# A nanobody interface on an Hpt domain-containing protein

The binder covers a mostly helical surface of an Hpt domain-containing protein from Thalassococcus. Acidic and other polar side chains mingle there with exposed hydrophobic ones, and a short loop borders one edge.

Target sequence: MMSGQSTLEEGLSRIRQSFVTRLSGYSVDLLAFLAAPSSIETVDSALFALHKISGSAATLGFSELGMQSKQAEEILREDLTKYAYPSDISVDAVRVVYLTSQEILDASA

Starting nanobody (VHH) sequence: QVQLQESGGGLVQAGGSLRLSCAASGSTVRGKQMTWYRQAPGKQREWVATMGSNGRTFYASSVEGRFTLSRDNAKNTVYLQMNSLKPEDTAVYYCNLLEGAVGYWGQGTQVTVSS

Residues are numbered sequentially along each chain, with no antibody numbering scheme. One part of the target site runs from loop residues Gly61 and Phe62 through helical Ser63, Glu64 and Met67 to Ile75. The other is a helical stretch from Asp88 to Glu103. The nanobody meets them with all three complementarity-determining regions (CDRs) and part of its framework.

All structures and binding outcomes here come from computational assessment of predicted interfaces, and none is measured. Each step applies one or more changes to the parent sequence, meaning the best design so far, and is compared with it.

## The CDR loops across the helical face

In step 1, the binder bearing Q33R, S53A and G103S is predicted to fall far short of the parent sequence. In the parent, binder Gln33 in CDR1 hydrogen-bonds to target Thr100 and rests against target Glu103, which binder Ser53 in CDR2 holds through backbone and side-chain hydrogen bonds. Binder Gly103 in CDR3 grazes target Ser63 and Glu64. The variant cannot be placed reliably, so its contacts are unknown and no single change can be blamed.

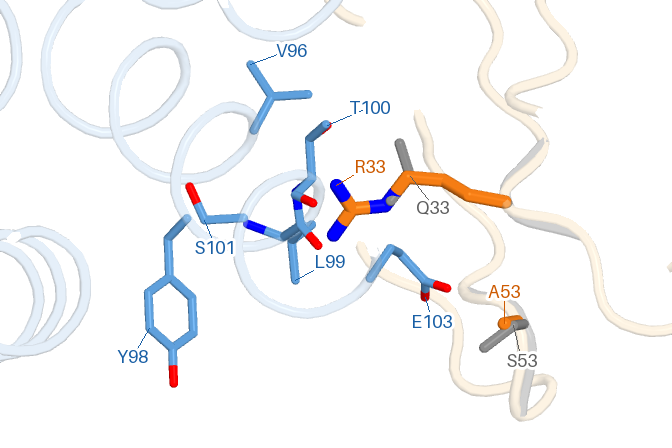
Q33R and S53A overlaid on the parent pose near target Leu99, Thr100 and Glu103, with old side chains gray, new ones orange and target residues blue. Dashes in these pictures mark polar contacts in a single prediction; the text follows the consensus of the predictions, so the two can differ.

Step 2 introduces Q33Y, N96R and A101M, and predicted affinity is sharply down. Binder Asn96 normally hydrogen-bonds to target Glu64, while binder Ala101 lies against target Phe62 and pairs its backbone with that of target Ser63. All three replacements are larger, so crowding may be why no dependable complex emerges.

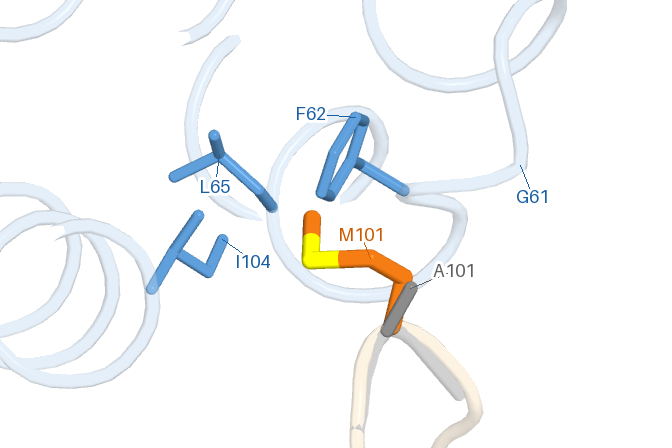
A101M overlaid on the parent pose beside target Gly61, Phe62, Leu65 and Ile104.

Owing to Q33S, G52L and V102L together, the modelled complex weakens greatly in step 3. Binder Gly52 only brushes target Glu103, as binder Val102 does target Gly61 and Ser63. Serine may be too short to reach target Thr100, or leucine too bulky for position 52, but the variant's placement is too uncertain to decide.

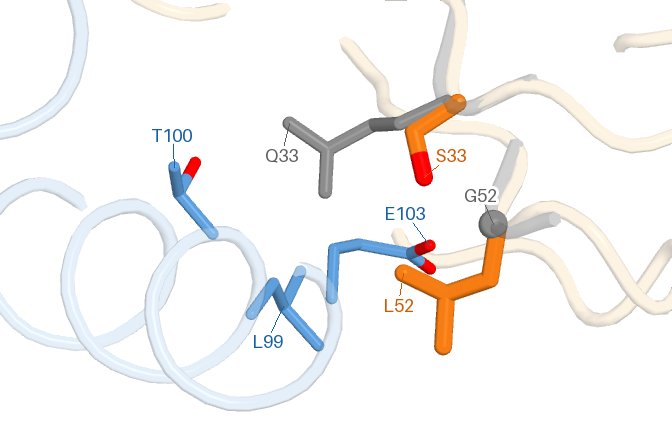
Q33S and G52L overlaid on the parent pose with target Leu99, Thr100 and Glu103.

In step 4, the binder with V102A roughly matches the parent sequence in predicted binding. Alanine keeps valine's faint contact with target Gly61 and Ser63, suggesting that the extra methyl groups contribute little at this CDR3 position. The starting design remains the parent.

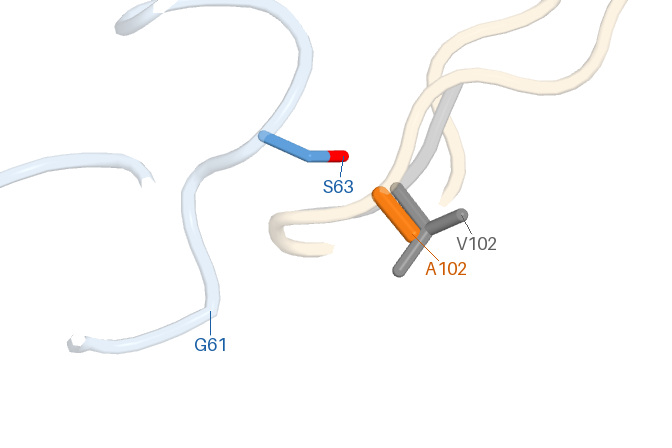
V102A beside target Gly61 and Ser63.

The binder bearing Q33H, V102N and G103Y, in step 5, is computed to perform far below the parent sequence. It loses the glutamine that bonds to target Thr100 and gains a large ring at the glycine beside target Ser63 and Glu64. Either could disturb the fit, though there is no trustworthy structure to confirm this.

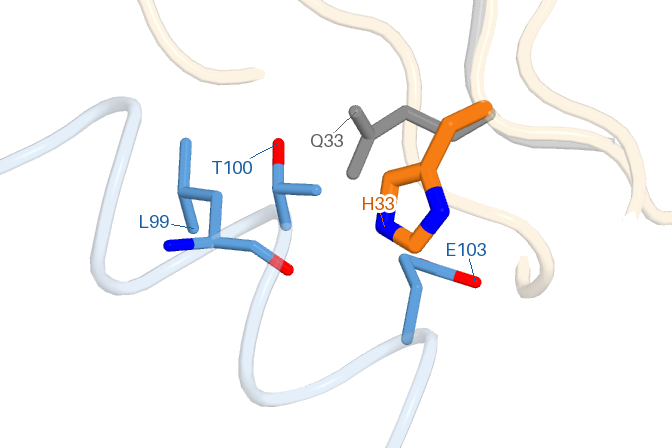
Q33H overlaid on the parent pose near target Leu99, Thr100 and Glu103.

## Around target Leu99, Glu103 and Glu64

Step 6 makes the single change F58V, and predicted affinity drops steeply. Binder Phe58 in CDR2 sits against target Leu99, and valine still does. Elsewhere, binder Trp105 gains contact with target Glu64, while binder Ser61 loses contact with target Asp88. A plausible reading is that the broad aromatic ring covers the leucine better than valine can, and that the nanobody shifts without it.

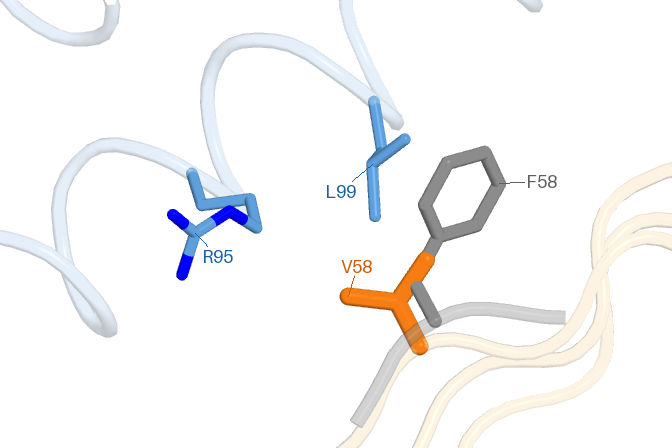
F58V with target Arg95 and Leu99.

With T50V, G52E and L98Y in step 7, the predicted complex becomes much weaker. In the parent, binder Thr50 contacts target Leu99 and binder Leu98 leans on target Glu64; the variant has no well-defined position. A glutamate at binder position 52 might repel target Glu103, but its effect cannot be separated from the lost threonine hydroxyl or the added tyrosine bulk.

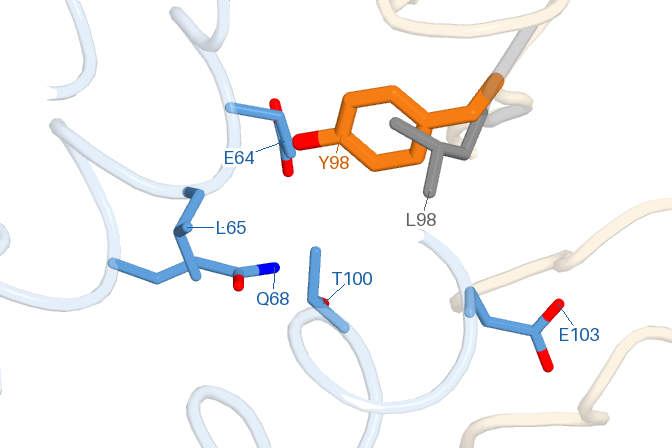
L98Y overlaid on the parent pose among target Glu64, Leu65, Gln68, Thr100 and Glu103.

In step 8, the binder with S53R is expected to underperform the parent sequence. Arginine lies along target Glu103 and forms a salt bridge with it, replacing serine's backbone and side-chain hydrogen bonds. Binder Trp47 also loses its contact with target Arg95, and binder Thr50 its contact with target Leu99. Complementary charge apparently does not repay the loss of a close fit.

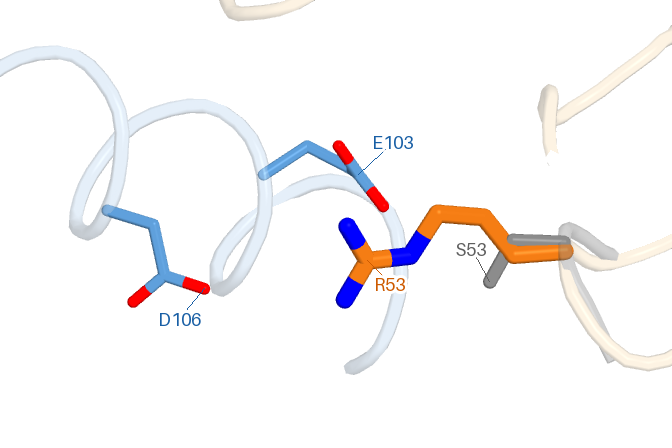
S53R near target Glu103 and Asp106, with the old binder overlaid on the new pose.

The binder bearing Q33R, E99L and A101G, in step 9, trails the parent sequence by a wide margin in the prediction. Binder Glu99 has no persistent target contact, whereas binder Gln33 and Ala101 engage the target around Thr100 and Ser63, respectively. No reliable arrangement is found. Q33R is shared with step 1, which makes it a suspect without isolating it.

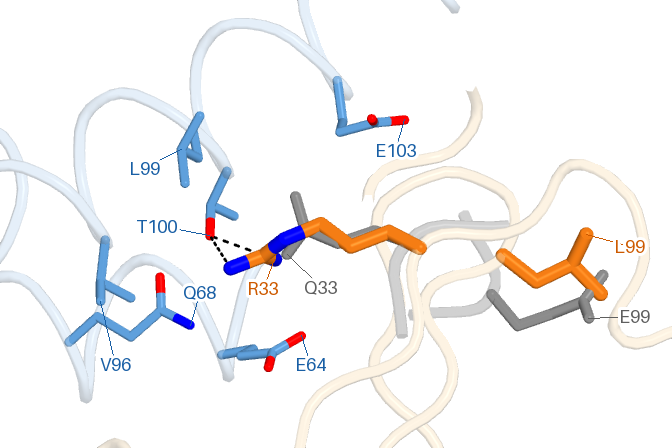
Q33R and E99L with target residues including Glu64, Thr100 and Glu103.

Step 10 combines G52D, N96H and V102T, and computed affinity is far lower. Aspartate brings a negative charge near target Glu103, and histidine replaces the amide that bonds to target Glu64. Both could suit this acidic surface poorly, although the new contacts cannot be established.

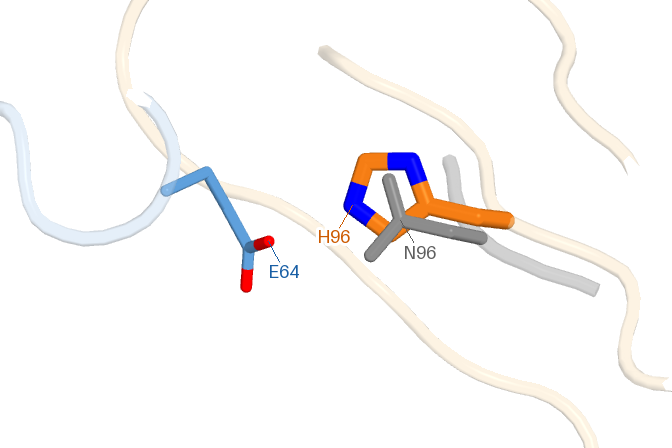
N96H beside target Glu64.

Owing to Q33P, the modelled complex weakens severely in step 11, and the binder no longer has a convincing position on the target. Proline cannot reproduce glutamine's hydrogen bond to target Thr100 or its reach toward target Glu103. This lone change supports a role for binder Gln33, although proline may also distort the CDR1 backbone.

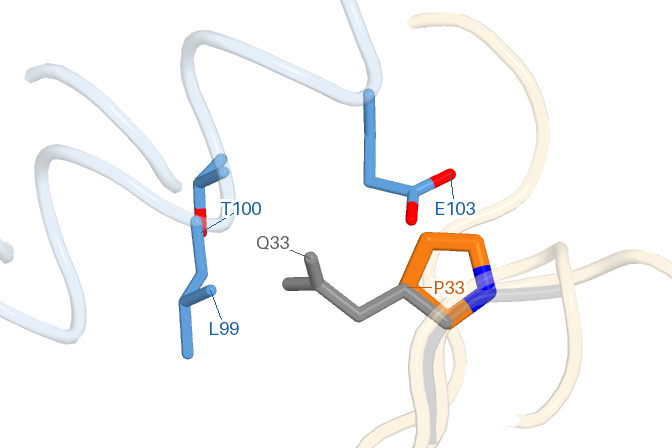
Q33P overlaid on the parent pose with target Leu99, Thr100 and Glu103.

In step 12, the binder with G52P is predicted to outbind the parent sequence. Glycine makes only glancing contact with target Glu103, and proline lightly touches both that residue and target Leu99. These contacts hardly explain the gain. The ring may instead steady CDR2 next to the hydrogen bonds of binder Ser53. G52P is carried forward in the new parent sequence.

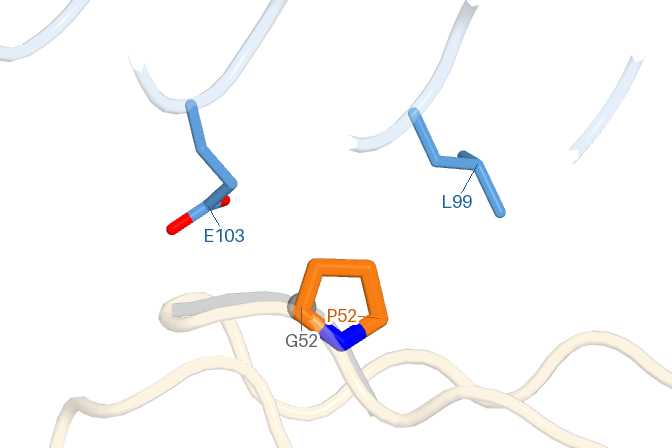
G52P beside target Leu99 and Glu103.

## CDR3 at target Ser63 and Glu64, and the neighbouring loops

The binder bearing R56A, A101G and V102A, in step 13, outperforms the parent sequence in predicted binding. Binder Gly101 gives up alanine's contact with target Phe62, but its backbone now hydrogen-bonds to the backbone of target Glu64 as well as Ser63. Binder Ala102 skims target Glu64 in addition to Gly61 and Ser63, and CDR2 position 56 has no lasting contact before or after.

Glycine's flexibility may let CDR3 settle against the start of the target helix. That remains an inference: A101G is not tested alone, and it also appears in the much weaker variant of step 9. All three changes join G52P in the parent sequence.

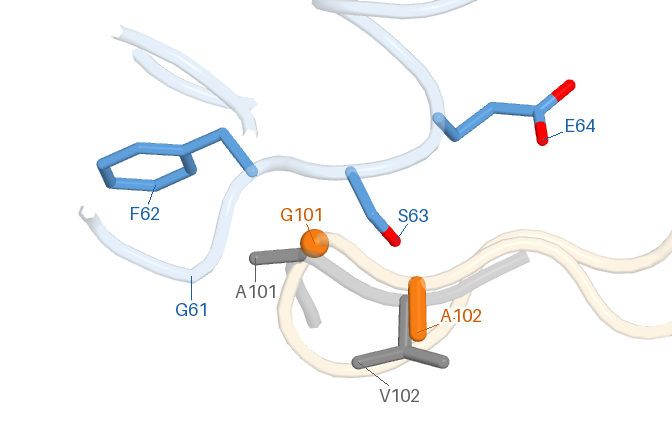
A101G and V102A along target Gly61, Phe62, Ser63 and Glu64.

Step 14 applies Q33L, F58W and N96G, and expected affinity falls a long way. The binder loses the amides that bond to target Thr100 and Glu64, while the ring facing target Leu99 grows. The missing polar anchors offer a reasonable explanation, but the complex is too uncertain to interpret, and tryptophan's own effect is unknown.

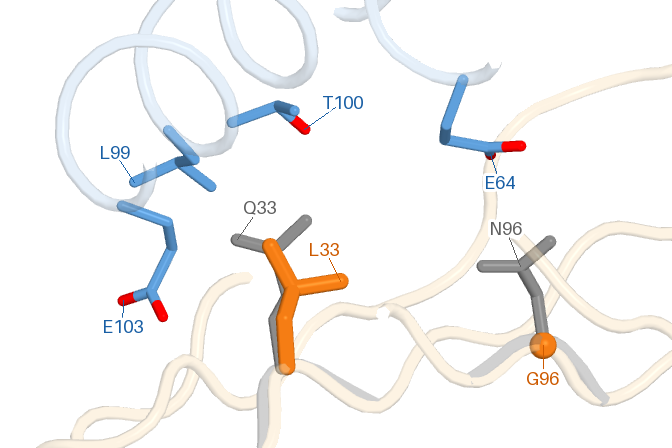
Q33L and N96G overlaid on the parent pose near target Glu64, Leu99, Thr100 and Glu103.

As a result of G103L, the predicted complex weakens greatly in step 15. Binder Gly103 makes only marginal contact with target Ser63 and Glu64, yet the leucine variant cannot be positioned with confidence. CDR3 may need either the space or the backbone freedom that glycine provides.

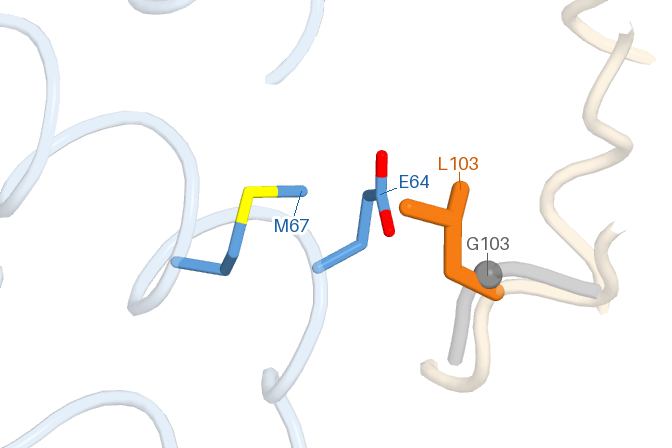
G103L overlaid on the parent pose beside target Glu64 and Met67.

In step 16, the binder with R30S is computed to bind about as well as the parent sequence. Neither arginine nor serine at this CDR1 position holds a consistent contact with the target, which fits the neutral result. The change is not kept.

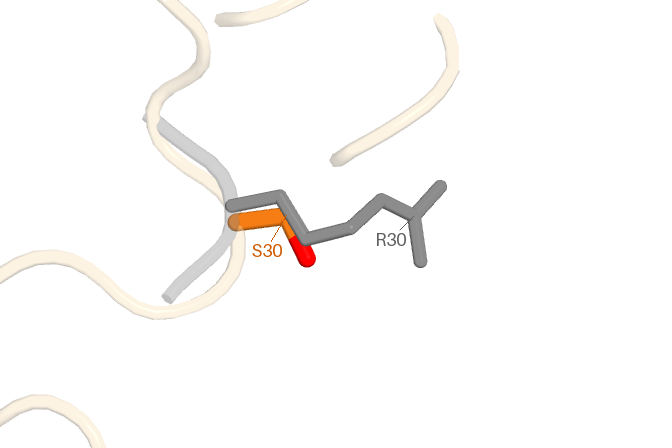
R30S, with no target residue close enough to be drawn.

The binder bearing T50Y, in step 17, is predicted to perform far worse than the parent sequence. Compact binder Thr50 fits against target Leu99, which binder Phe58 also contacts. Tyrosine probably overfills this shared space, although no credible binding geometry is available to show it.

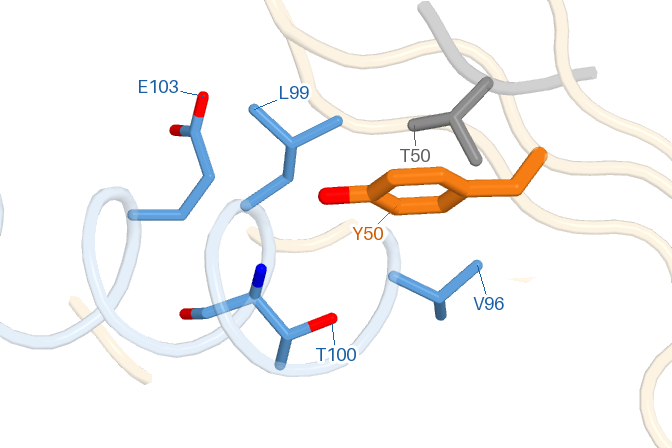
T50Y overlaid on the parent pose among target Val96, Leu99, Thr100 and Glu103.

Step 18 introduces G103T, and modelled affinity is sharply down. Threonine presses on target Glu64, which glycine only grazes. Meanwhile, binder Asn96 loses its hydrogen bond to that glutamate, binder Leu98 loses its packing against it, and binder Gly101 loses its backbone bond to target Ser63. Together with step 15, this suggests that a side chain here disrupts the surrounding CDR3 contacts.

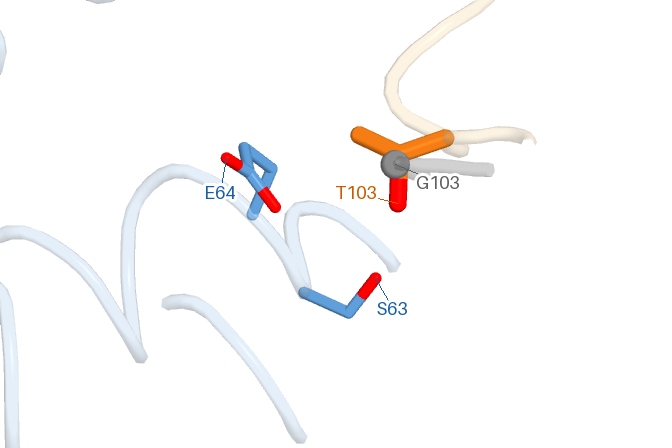
G103T beside target Ser63 and Glu64.

## The interface as a whole

The best design is the product of step 13 and carries G52P, R56A, A101G and V102A. It is predicted to bind far better than the starting nanobody, and its interface is modelled with confidence.

Final sequence: QVQLQESGGGLVQAGGSLRLSCAASGSTVRGKQMTWYRQAPGKQREWVATMPSNGATFYASSVEGRFTLSRDNAKNTVYLQMNSLKPEDTAVYYCNLLEGGAGYWGQGTQVTVSS

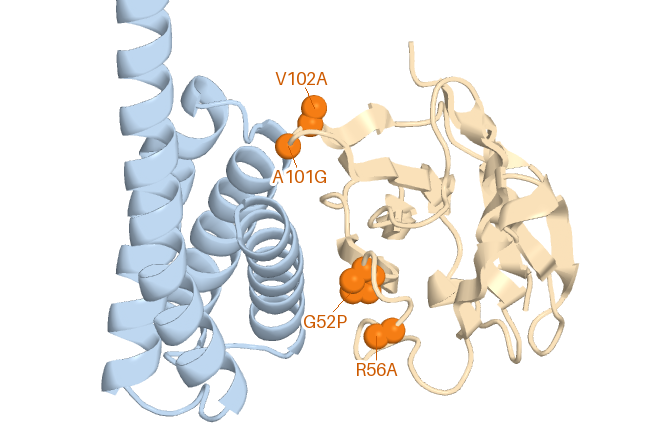
The whole final complex, with the target pale blue, the binder pale orange and side chains that differ from the start shown as orange spheres.

The framework, left unchanged throughout, supplies much of the modelled interface. Binder Trp47 lies across target Asp92, Arg95 and Val96, and binder Trp105 meets target Met67. Binder Tyr37, the Arg45 backbone and Ser61 hydrogen-bond to target Gln68, Gln71 and Asp92, respectively.

In the loops, the predictions favor neutral hydrogen-bonding side chains at the target's polar sites: binder Gln33 for target Thr100, binder Ser53 for target Glu103 and binder Asn96 for target Glu64, with binder Leu98 resting against both glutamates. Around target Leu99, they favor a binder with compact Thr50, aromatic Phe58 and proline at position 52. Near target Ser63 and Glu64, they favor a small-residue CDR3 segment of Gly101, Ala102 and Gly103, which binds mainly through its backbone.

The same predictions argue against replacing binder Gln33, shrinking Phe58 to valine, placing a large ring at position 50 or adding bulk at position 103. They also disfavor gaining one contact, even a salt bridge to this acidic surface, at the expense of the hydrogen bonds and packing already around it.